The target is a TfoX N-terminal domain-containing protein from Pseudomonadota.

Target sequence: MVKPVDPFALHACELLSGVGPCVARRMFGGWGISTDGMNIAIIAWDTLFLKTNTDTEARWLAAGGRPFVYEAKGKAMKLNYFTPPDEALESPALMLPWARLALEAAVAARKPKRRTRR

Starting nanobody, numbered sequentially along the chain: QVQLQESGGGLVQPGGSLRLSCAASGFIINDYRMYWVRQAPEKGLEWVSTIEKGTDRTYYKDSVKGRFTVSRDNAKNTLYLQMNSLKPEDAAQYYCARNAGGGGSMSGDYYRGQGTQVTVSS

Predicted starting complex, target first:
């Protein structure tokens, strides 16, 4: 039997639902949240982090967002995921601008599948 | 040893009210983010409400906002869900929940009780 989804992952899927149906899947040490097959958020340490890239990062920093950082081989490793502002956690409507930025970053990161020509 | 026990469910008419309780043992409730989730027979598990650790900051699913209030009584180590203006779509088995960890662990399992049934019918 598959264990039930973490309540915070359920909470986060509700918050992000403005960009489409969200699915939470267990990943190493936490949860990944995706919509339309694209990962837009992760949950680690009971904290929600939304996908970013270099084009959007300044907006996250300006809002007081903090990056996802973990330790590997004695060094701090940063991923392109940032916390949203606290007010975004209050509702899907307040989360929506941030969820759209995460989706934008996810779309930009997707590589088209190469096909062989005939 | 972590235990959660829900109570206070029952049968109510549409528009009625219920107050659910979640008695916690084996941990201090104020030290953890706590949740209410629910499950109807033909639906998966659904998030209802969250209360942050150490504060009275609360969050609600949009469809229950304004009707439900989550709270805790630290002296009784008990979480509550006050449910007002109940609708047929609120009928479900209700569970309180706590995440398994936050310390050095990134996340994984969670704890919940056996649940308490809420039935809404005329």
């Amino acid at each position: 039997m598959v264990k039930p989804v973490d309540p915070f992952a359920l909470h986060a899927c509700e918050l992000l639902s403005g960009v489409g149906p969200c699915v939470a899947r267990r990943m190493f040490g936490g949860w990944g949240i995706s919509t339309d097959g694209m990962n837009i958020a992760i949950i680690a340490w009971d904290t929600l982090f939304l996908k970013t890239n270099t084009d959007t990062e300044a907006r996250w920093l300006a809002a007081g967002g903090r990056p996802f950082v973990y330790e590997a081989k004695g060094k701090a490793m940063k991923l392109n995921y940032f916390t949203p502002p606290d007010e975004a956690l209050e509702s899907p409507a307040l989360m929506l601008p941030w969820a759209r930025l995460a989706l934008e970053a996810a779309v930009a990161a997707r590589k088209p599948k190469r096909r062989t020509r005939r | 040893q972590v235990q959660l026990q829900e109570s206070g469910g029952g049968l109510v008419q549409p528009g009625g009210s219920l107050r659910l309780s979640c008695a916690a043992s084996g941990f201090i409730i104020n030290d953890y983010r706590m949740y209410w989730v629910r499950q109807a027979p033909e639906k998966g598990l659904e998030w209802v409400s969250t209360i942050e650790k150490g504060t009275d900051r609360t969050y609600y699913k949009d469809s229950v906002k304004g009707r439900f209030t989550v709270s805790r009584d630290n002296a009784k180590n008990t979480l509550y869900l006050q449910m007002n203006s109940l609708k047929p779509e609120d009928a479900a088995q209700y569970y309180c929940a706590r995440n398994a960890g936050g310390g050095g662990s990134m996340s994984g399992d969670y704890y919940r009780g056996q649940g308490t049934q809420v039935t809404v019918s005329s």

No experiment stands behind these structures or binding outcomes; all are computed predictions.

The first candidate carries S107N in the binder's CDR3, where S107 makes a backbone-to-backbone hydrogen bond with target G29. It is predicted to engage the target about as tightly as the starting design, which is retained. The backbone of N107 bonds to target K3 instead, so one main-chain contact may simply replace another.

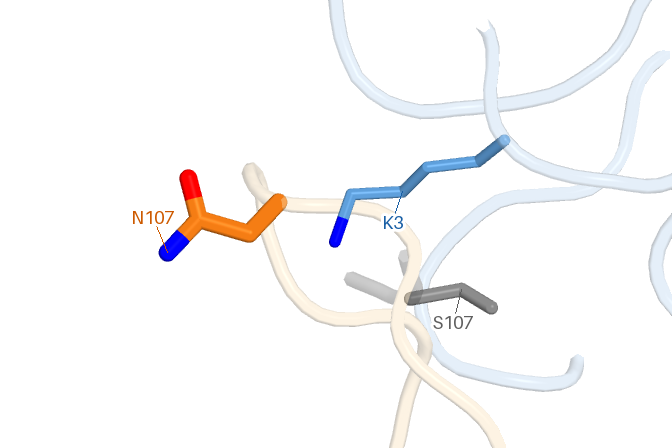
S107N beside target K3, with the old binder laid onto the new pose; close-ups show the old side chain gray, the new one orange and target residues blue. Only one of the repeated predictions is pictured each time, with dashes for its possible hydrogen bonds; some don't hold up in repeat predictions, and the text doesn't count them.

The binder is next changed by Y59L in CDR2 and D109T in CDR3. Y59 rests against target H11, L89 and E90, while D109 forms a salt bridge with target K3. Predicted binding is severely impaired, and both substitutions are dropped. No reliable bound arrangement emerges. Losing a broad aromatic surface, a charge pair or both could be responsible.

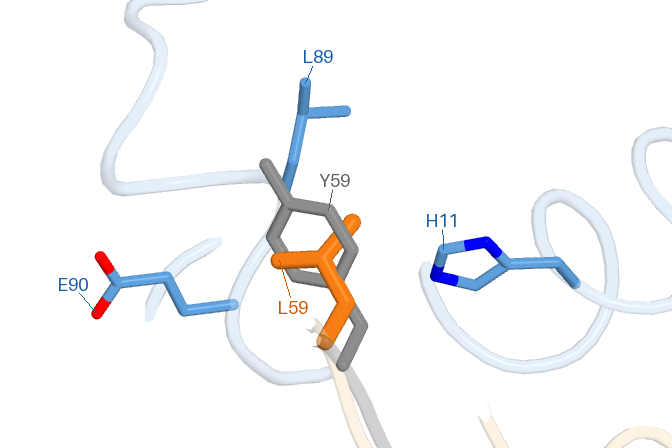
Y59L with target H11, L89 and E90.

S105R replaces a CDR3 serine that only grazes target W45. The binder is expected to bind about as readily as before, so the starting design stays. The arginine also just brushes W45. Elsewhere, binder R33 and Y35 gain polar contacts with target D46 as binder N99 loses one, and the binder's G104 backbone bonds to W45, with no evident net benefit.

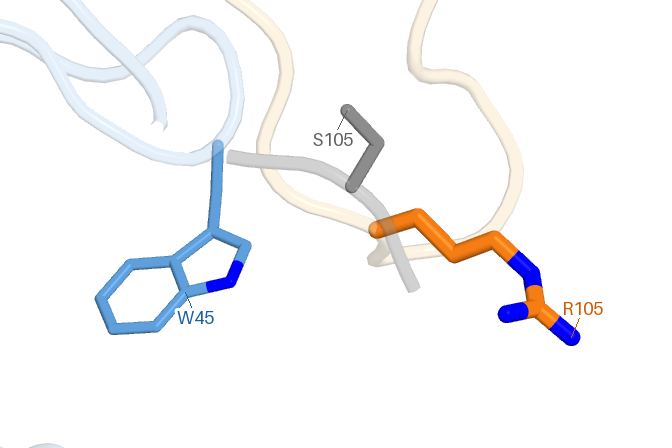
S105R with target W45.

G108W puts a large ring on a CDR3 glycine whose backbone hydrogen-bonds to target R26. The predicted outcome is a loss of binding, and glycine is kept. The tryptophan lies against target R26, M27 and G30, bonding to the backbone of the last two, while binder M106 loses target A44. The added contacts do not explain the loss; perhaps the loop needs glycine's flexibility.

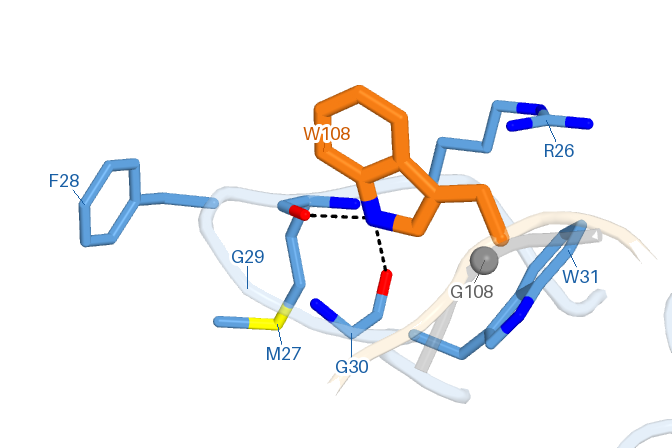
G108W with target R26, M27, F28, G29, G30 and W31.

G103P alters a CDR3 glycine in marginal contact with target W45. This candidate is a comparable predicted binder to the starting design and is not adopted. Proline finds no lasting partner, which suggests that stiffening this spot matters little.

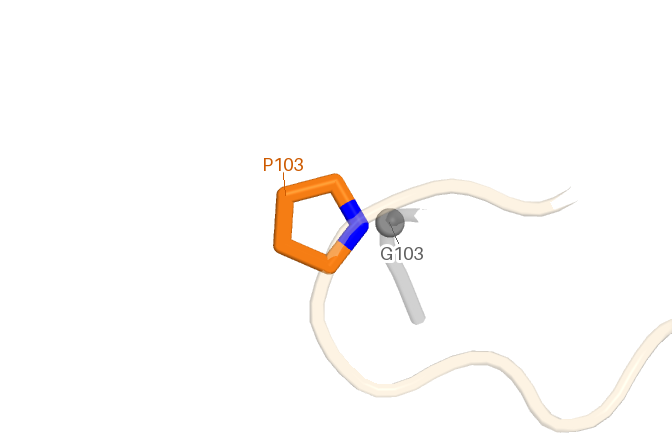
G103P, with no target residue near enough to draw.

N99S and M106V arrive together in CDR3. N99 touches and hydrogen-bonds to target D46, and M106 lies against target G29, A44, W45 and F68. The pair is expected to raise affinity, and this becomes the best design so far. S99 now only skims D46, and V106 only skims target R26, so the contacts do not explain the gain. Smaller side chains may let the loop settle more comfortably, but neither substitution can be credited alone.

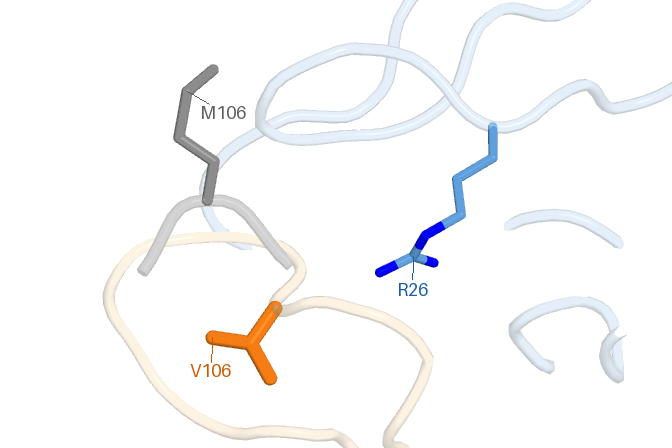
M106V with target R26, the old binder laid onto the new pose.

On that background come T50L in CDR2 and S107K in CDR3. T50 touches and hydrogen-bonds to target H11, while S107 now just reaches target R26. The binder bearing both is predicted to engage far less tightly, and they are discarded. L50 contacts target F8 instead, and K107 has no stable partner. Binder W47 also loses target E14, and binder Y59 loses H11. Leucine lacks threonine's hydroxyl, so disruption around H11 is a plausible cause, though the lysine may contribute.

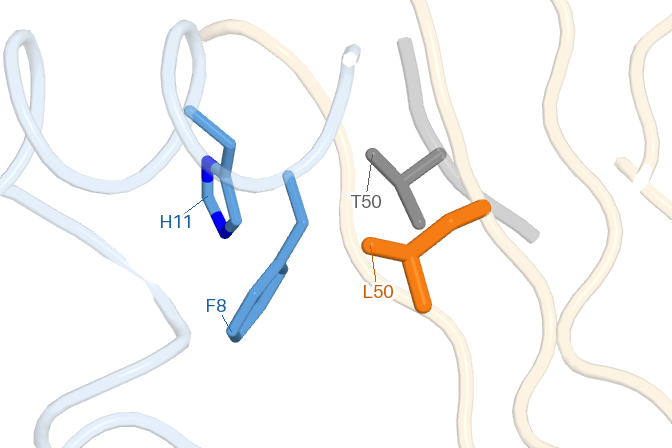
T50L with target F8 and H11.

R33N changes a CDR1 arginine that leans on target F8 and hydrogen-bonds to the backbone of target D46. What follows is a large impairment in computed binding, so arginine stays. N33 makes only glancing contact with D46, although binder A97 gains target P7. Asparagine probably lacks the reach to serve both of arginine's partners.

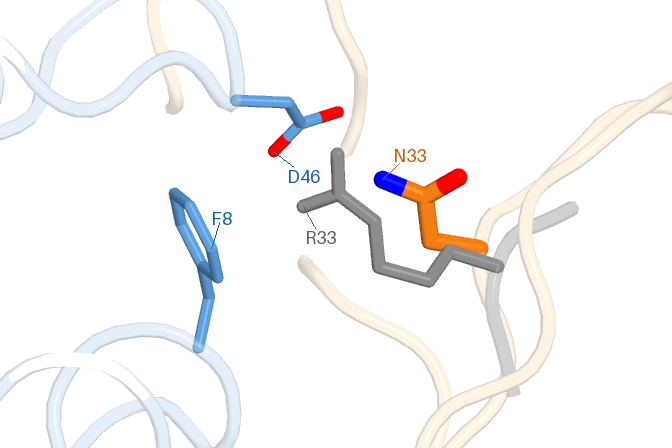
R33N with target F8 and D46.

Y35R replaces the CDR1 tyrosine that sits against target P7 and F8. The binder is now predicted to bind far less readily, and the substitution is rejected. The complex cannot be modelled with confidence. A long, charged side chain may be hard to accommodate against these nonpolar rings.

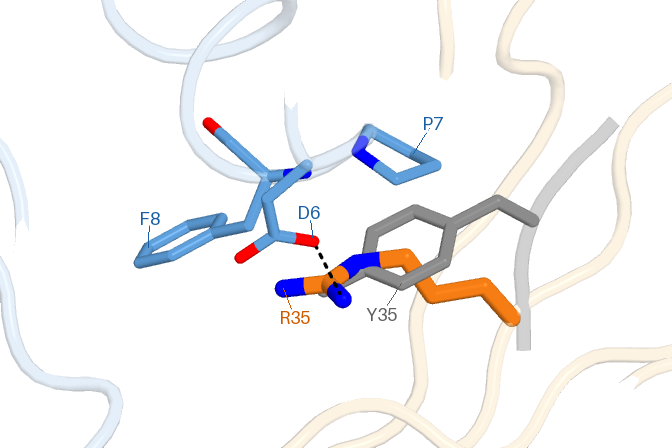
Y35R with target D6, P7 and F8.

G103Q returns to the CDR3 glycine that brushes target W45. The modelled outcome is essentially no change in binding, and glycine remains. Like proline, glutamine holds no steady contact, consistent with a position at the fringe of the interface. Binder D62 loses target P92 at no apparent cost.

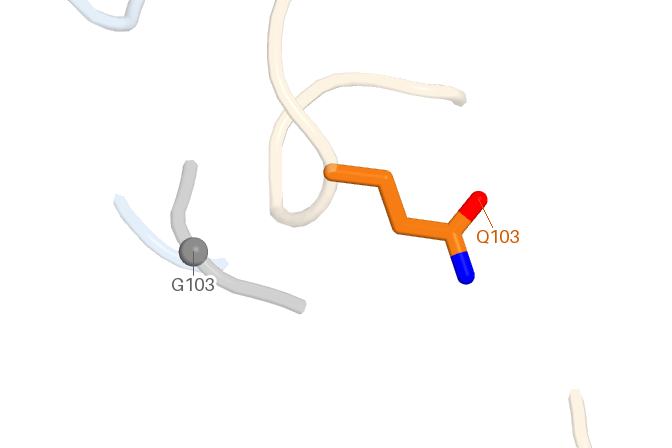
G103Q, with the old binder laid onto the new pose and no target residue close enough to show.

Y35A removes the binder's aromatic ring from beside target P7 and F8. This candidate is a stronger predicted binder and becomes the best design so far. Alanine still touches P7. Binder K53 gains a salt bridge with target D46, binder A97 meets P7, and binder S99 hydrogen-bonds to target D6. Meanwhile binder V37 and Y110 lose P7, and binder D62 loses target P92. A small side chain seems to let the surfaces fit together in a more favorable way.

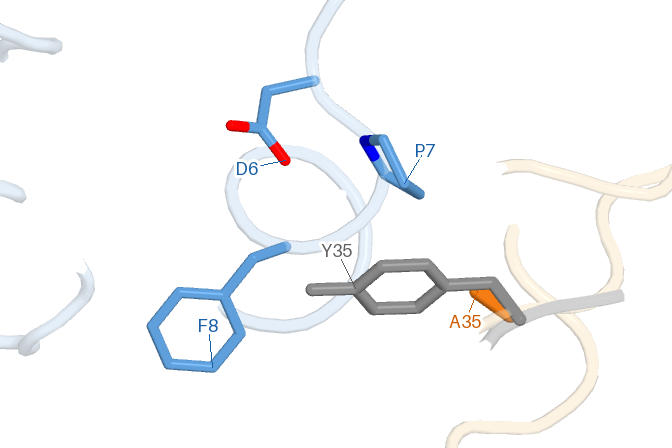
Y35A with target D6, P7 and F8.

With A35 in place, R33Y is combined with Y110K in CDR3. R33 contacts target F8 and holds target D46 through a backbone hydrogen bond and a salt bridge. Y110 spreads over target P4, V5, D6, R26 and W31 and hydrogen-bonds to R26. The pair is expected to lower affinity sharply and is not kept. No dependable pose is found. Both substitutions remove well-connected side chains, and either could account for the damage.

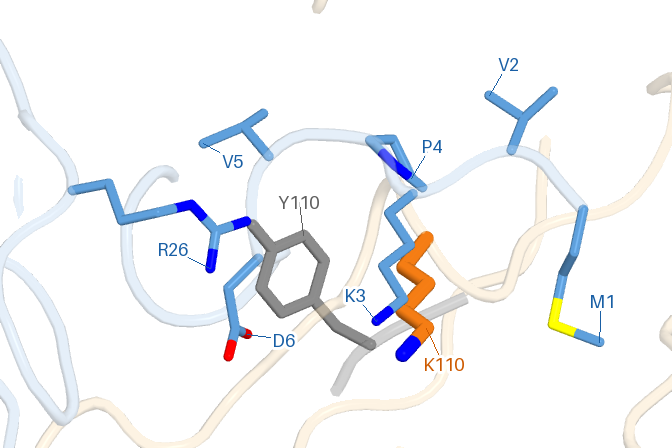
Y110K with target M1, V2, K3, P4, V5, D6 and R26, the variant laid onto the earlier design's pose.

Y110F alone removes just the hydroxyl from that tyrosine, which bonds to target R26 and covers the patch around target P4 and W31. The binder bearing it is predicted to engage more tightly, and it is carried forward. F110 gives up R26, keeps target P4, V5, D6 and W31, and adds P7. Binder framework residues Q39 and L45 also reach target V2. This largely nonpolar patch appears to suit a plain ring better than one bearing a polar group.

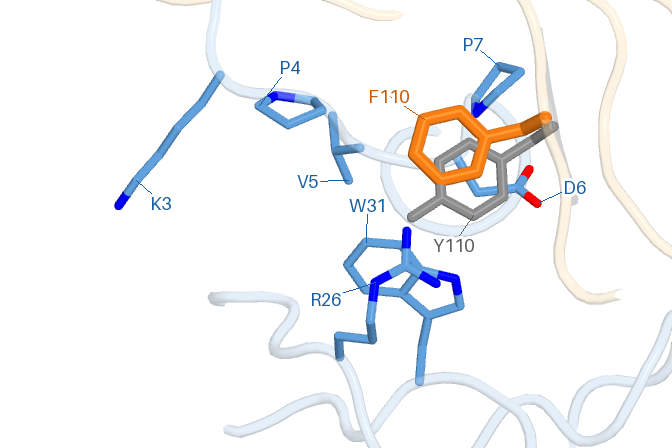
Y110F with target K3, P4, V5, D6, P7, R26 and W31.

The binder is then changed by G101S, at a CDR3 glycine that scarcely meets target D46. No net effect on binding is predicted, and glycine is retained. The serine only grazes target W45. Binder D109 gains a salt bridge with target R26, while binder Q39 and V106 lose target V2 and W45, respectively; these shifts may cancel.

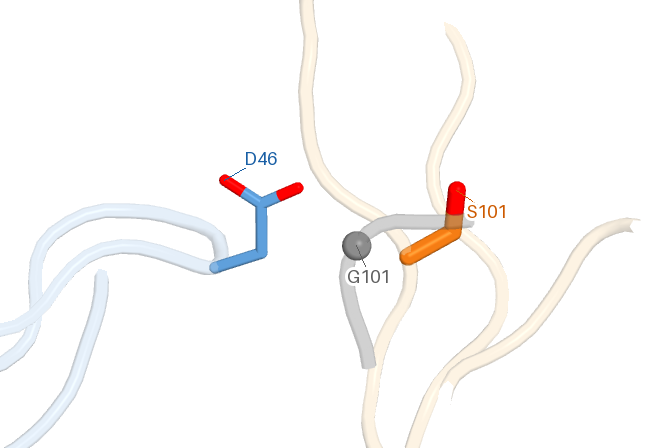
G101S with target D46.

S99R replaces the CDR3 serine that now hydrogen-bonds to target D6 and the backbone of target F8. The binder is expected to bind much less readily, so serine stays. R99 forms a salt bridge with target D46, as does binder R33, but binder K53 loses its own. The serine's bonds disappear, as do the bond from the binder's A100 backbone to D6 and the contact of binder V106 with target W45. New charge pairs apparently cannot repay the loss of a compact polar network.

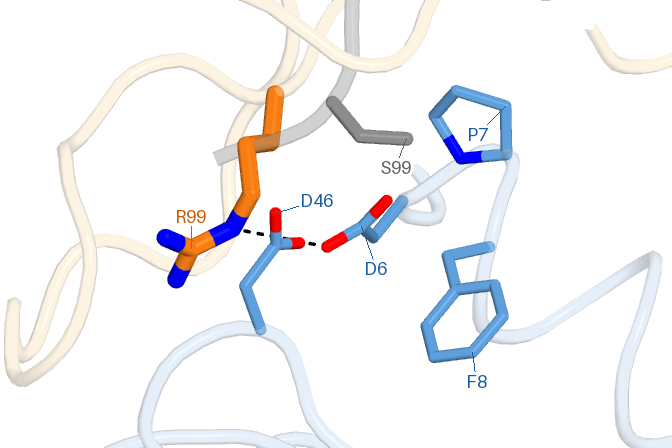
S99R with target D6, P7, F8 and D46.

R33Y is now made alone, where arginine touches target F8 and bonds to the backbone of target D46. The predicted outcome is a large loss of binding, and the candidate is set aside. Tyrosine hardly reaches D46. Binder S99 gains target P7 but loses its bond to F8, and binder T50 loses target H11. Together with R33N, this suggests that neither polarity nor bulk replaces arginine's long, flexible chain and hydrogen-donating tip.

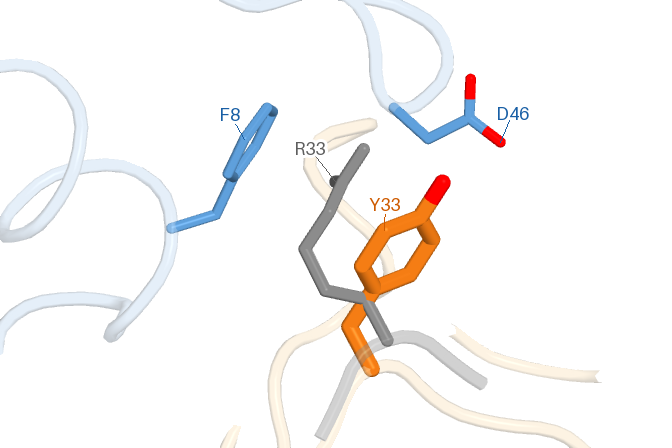
R33Y with target F8 and D46.

A35W enlarges the CDR1 alanine that touches target P7. This candidate is a far weaker predicted binder than the best design so far and is dropped. Tryptophan contacts target P7, F8 and H11, and binder R33 and D109 gain salt bridges. However, binder K53, K65 and S99 lose polar links to target D46, E90 and D6, respectively. Since alanine also outperforms tyrosine and arginine here, bulk probably obstructs the surrounding fit.

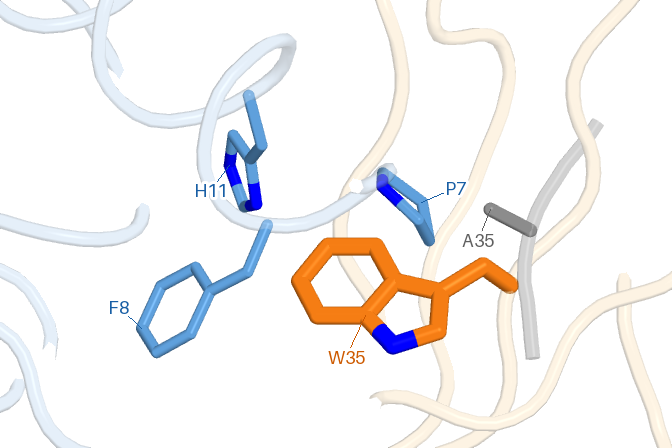
A35W with target P7, F8 and H11.

The best design overall carries Y35A, N99S, M106V and Y110F. It is predicted to bind far better than the starting nanobody, and its interface is modelled with confidence.

Final sequence: QVQLQESGGGLVQPGGSLRLSCAASGFIINDYRMAWVRQAPEKGLEWVSTIEKGTDRTYYKDSVKGRFTVSRDNAKNTLYLQMNSLKPEDAAQYYCARSAGGGGSVSGDFYRGQGTQVTVSS

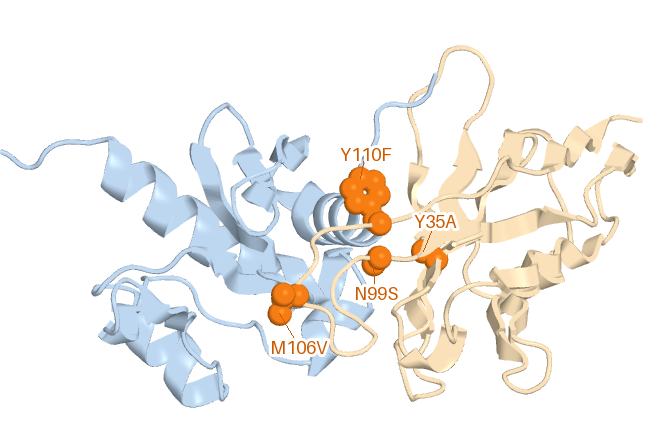
The whole final complex, with the target pale blue, the binder pale orange and the side chains that differ from the start as orange spheres.

The predictions favor a binder that fits closely around the target's N-terminal stretch. They prefer a plain aromatic ring at binder position 110, against target P4 through P7 and W31, and a small alanine at position 35, beside P7. At position 99 they favor serine, bonding to target D6 and the F8 backbone, over arginine, although its advantage over asparagine is never separated from M106V. Position 33 does best as arginine, spanning target F8 and the D46 backbone, while binder K53 pairs with the charge of D46.

The favored designs also keep binder T50 and Y59 against target H11, though both are tested only in paired substitutions. Untested support comes from binder L45 and W47 on target L10, and from salt bridges joining binder K61 to target E14 and binder R57 to target E90.

The substitutions tried singly at binder positions 101, 103, 105 and 107 make little predicted difference. The predictions disfavor bulk at 35, 99 and 108 and the replacement of R33. A side chain that gains contacts of its own can still lower predicted affinity when its neighbors lose theirs.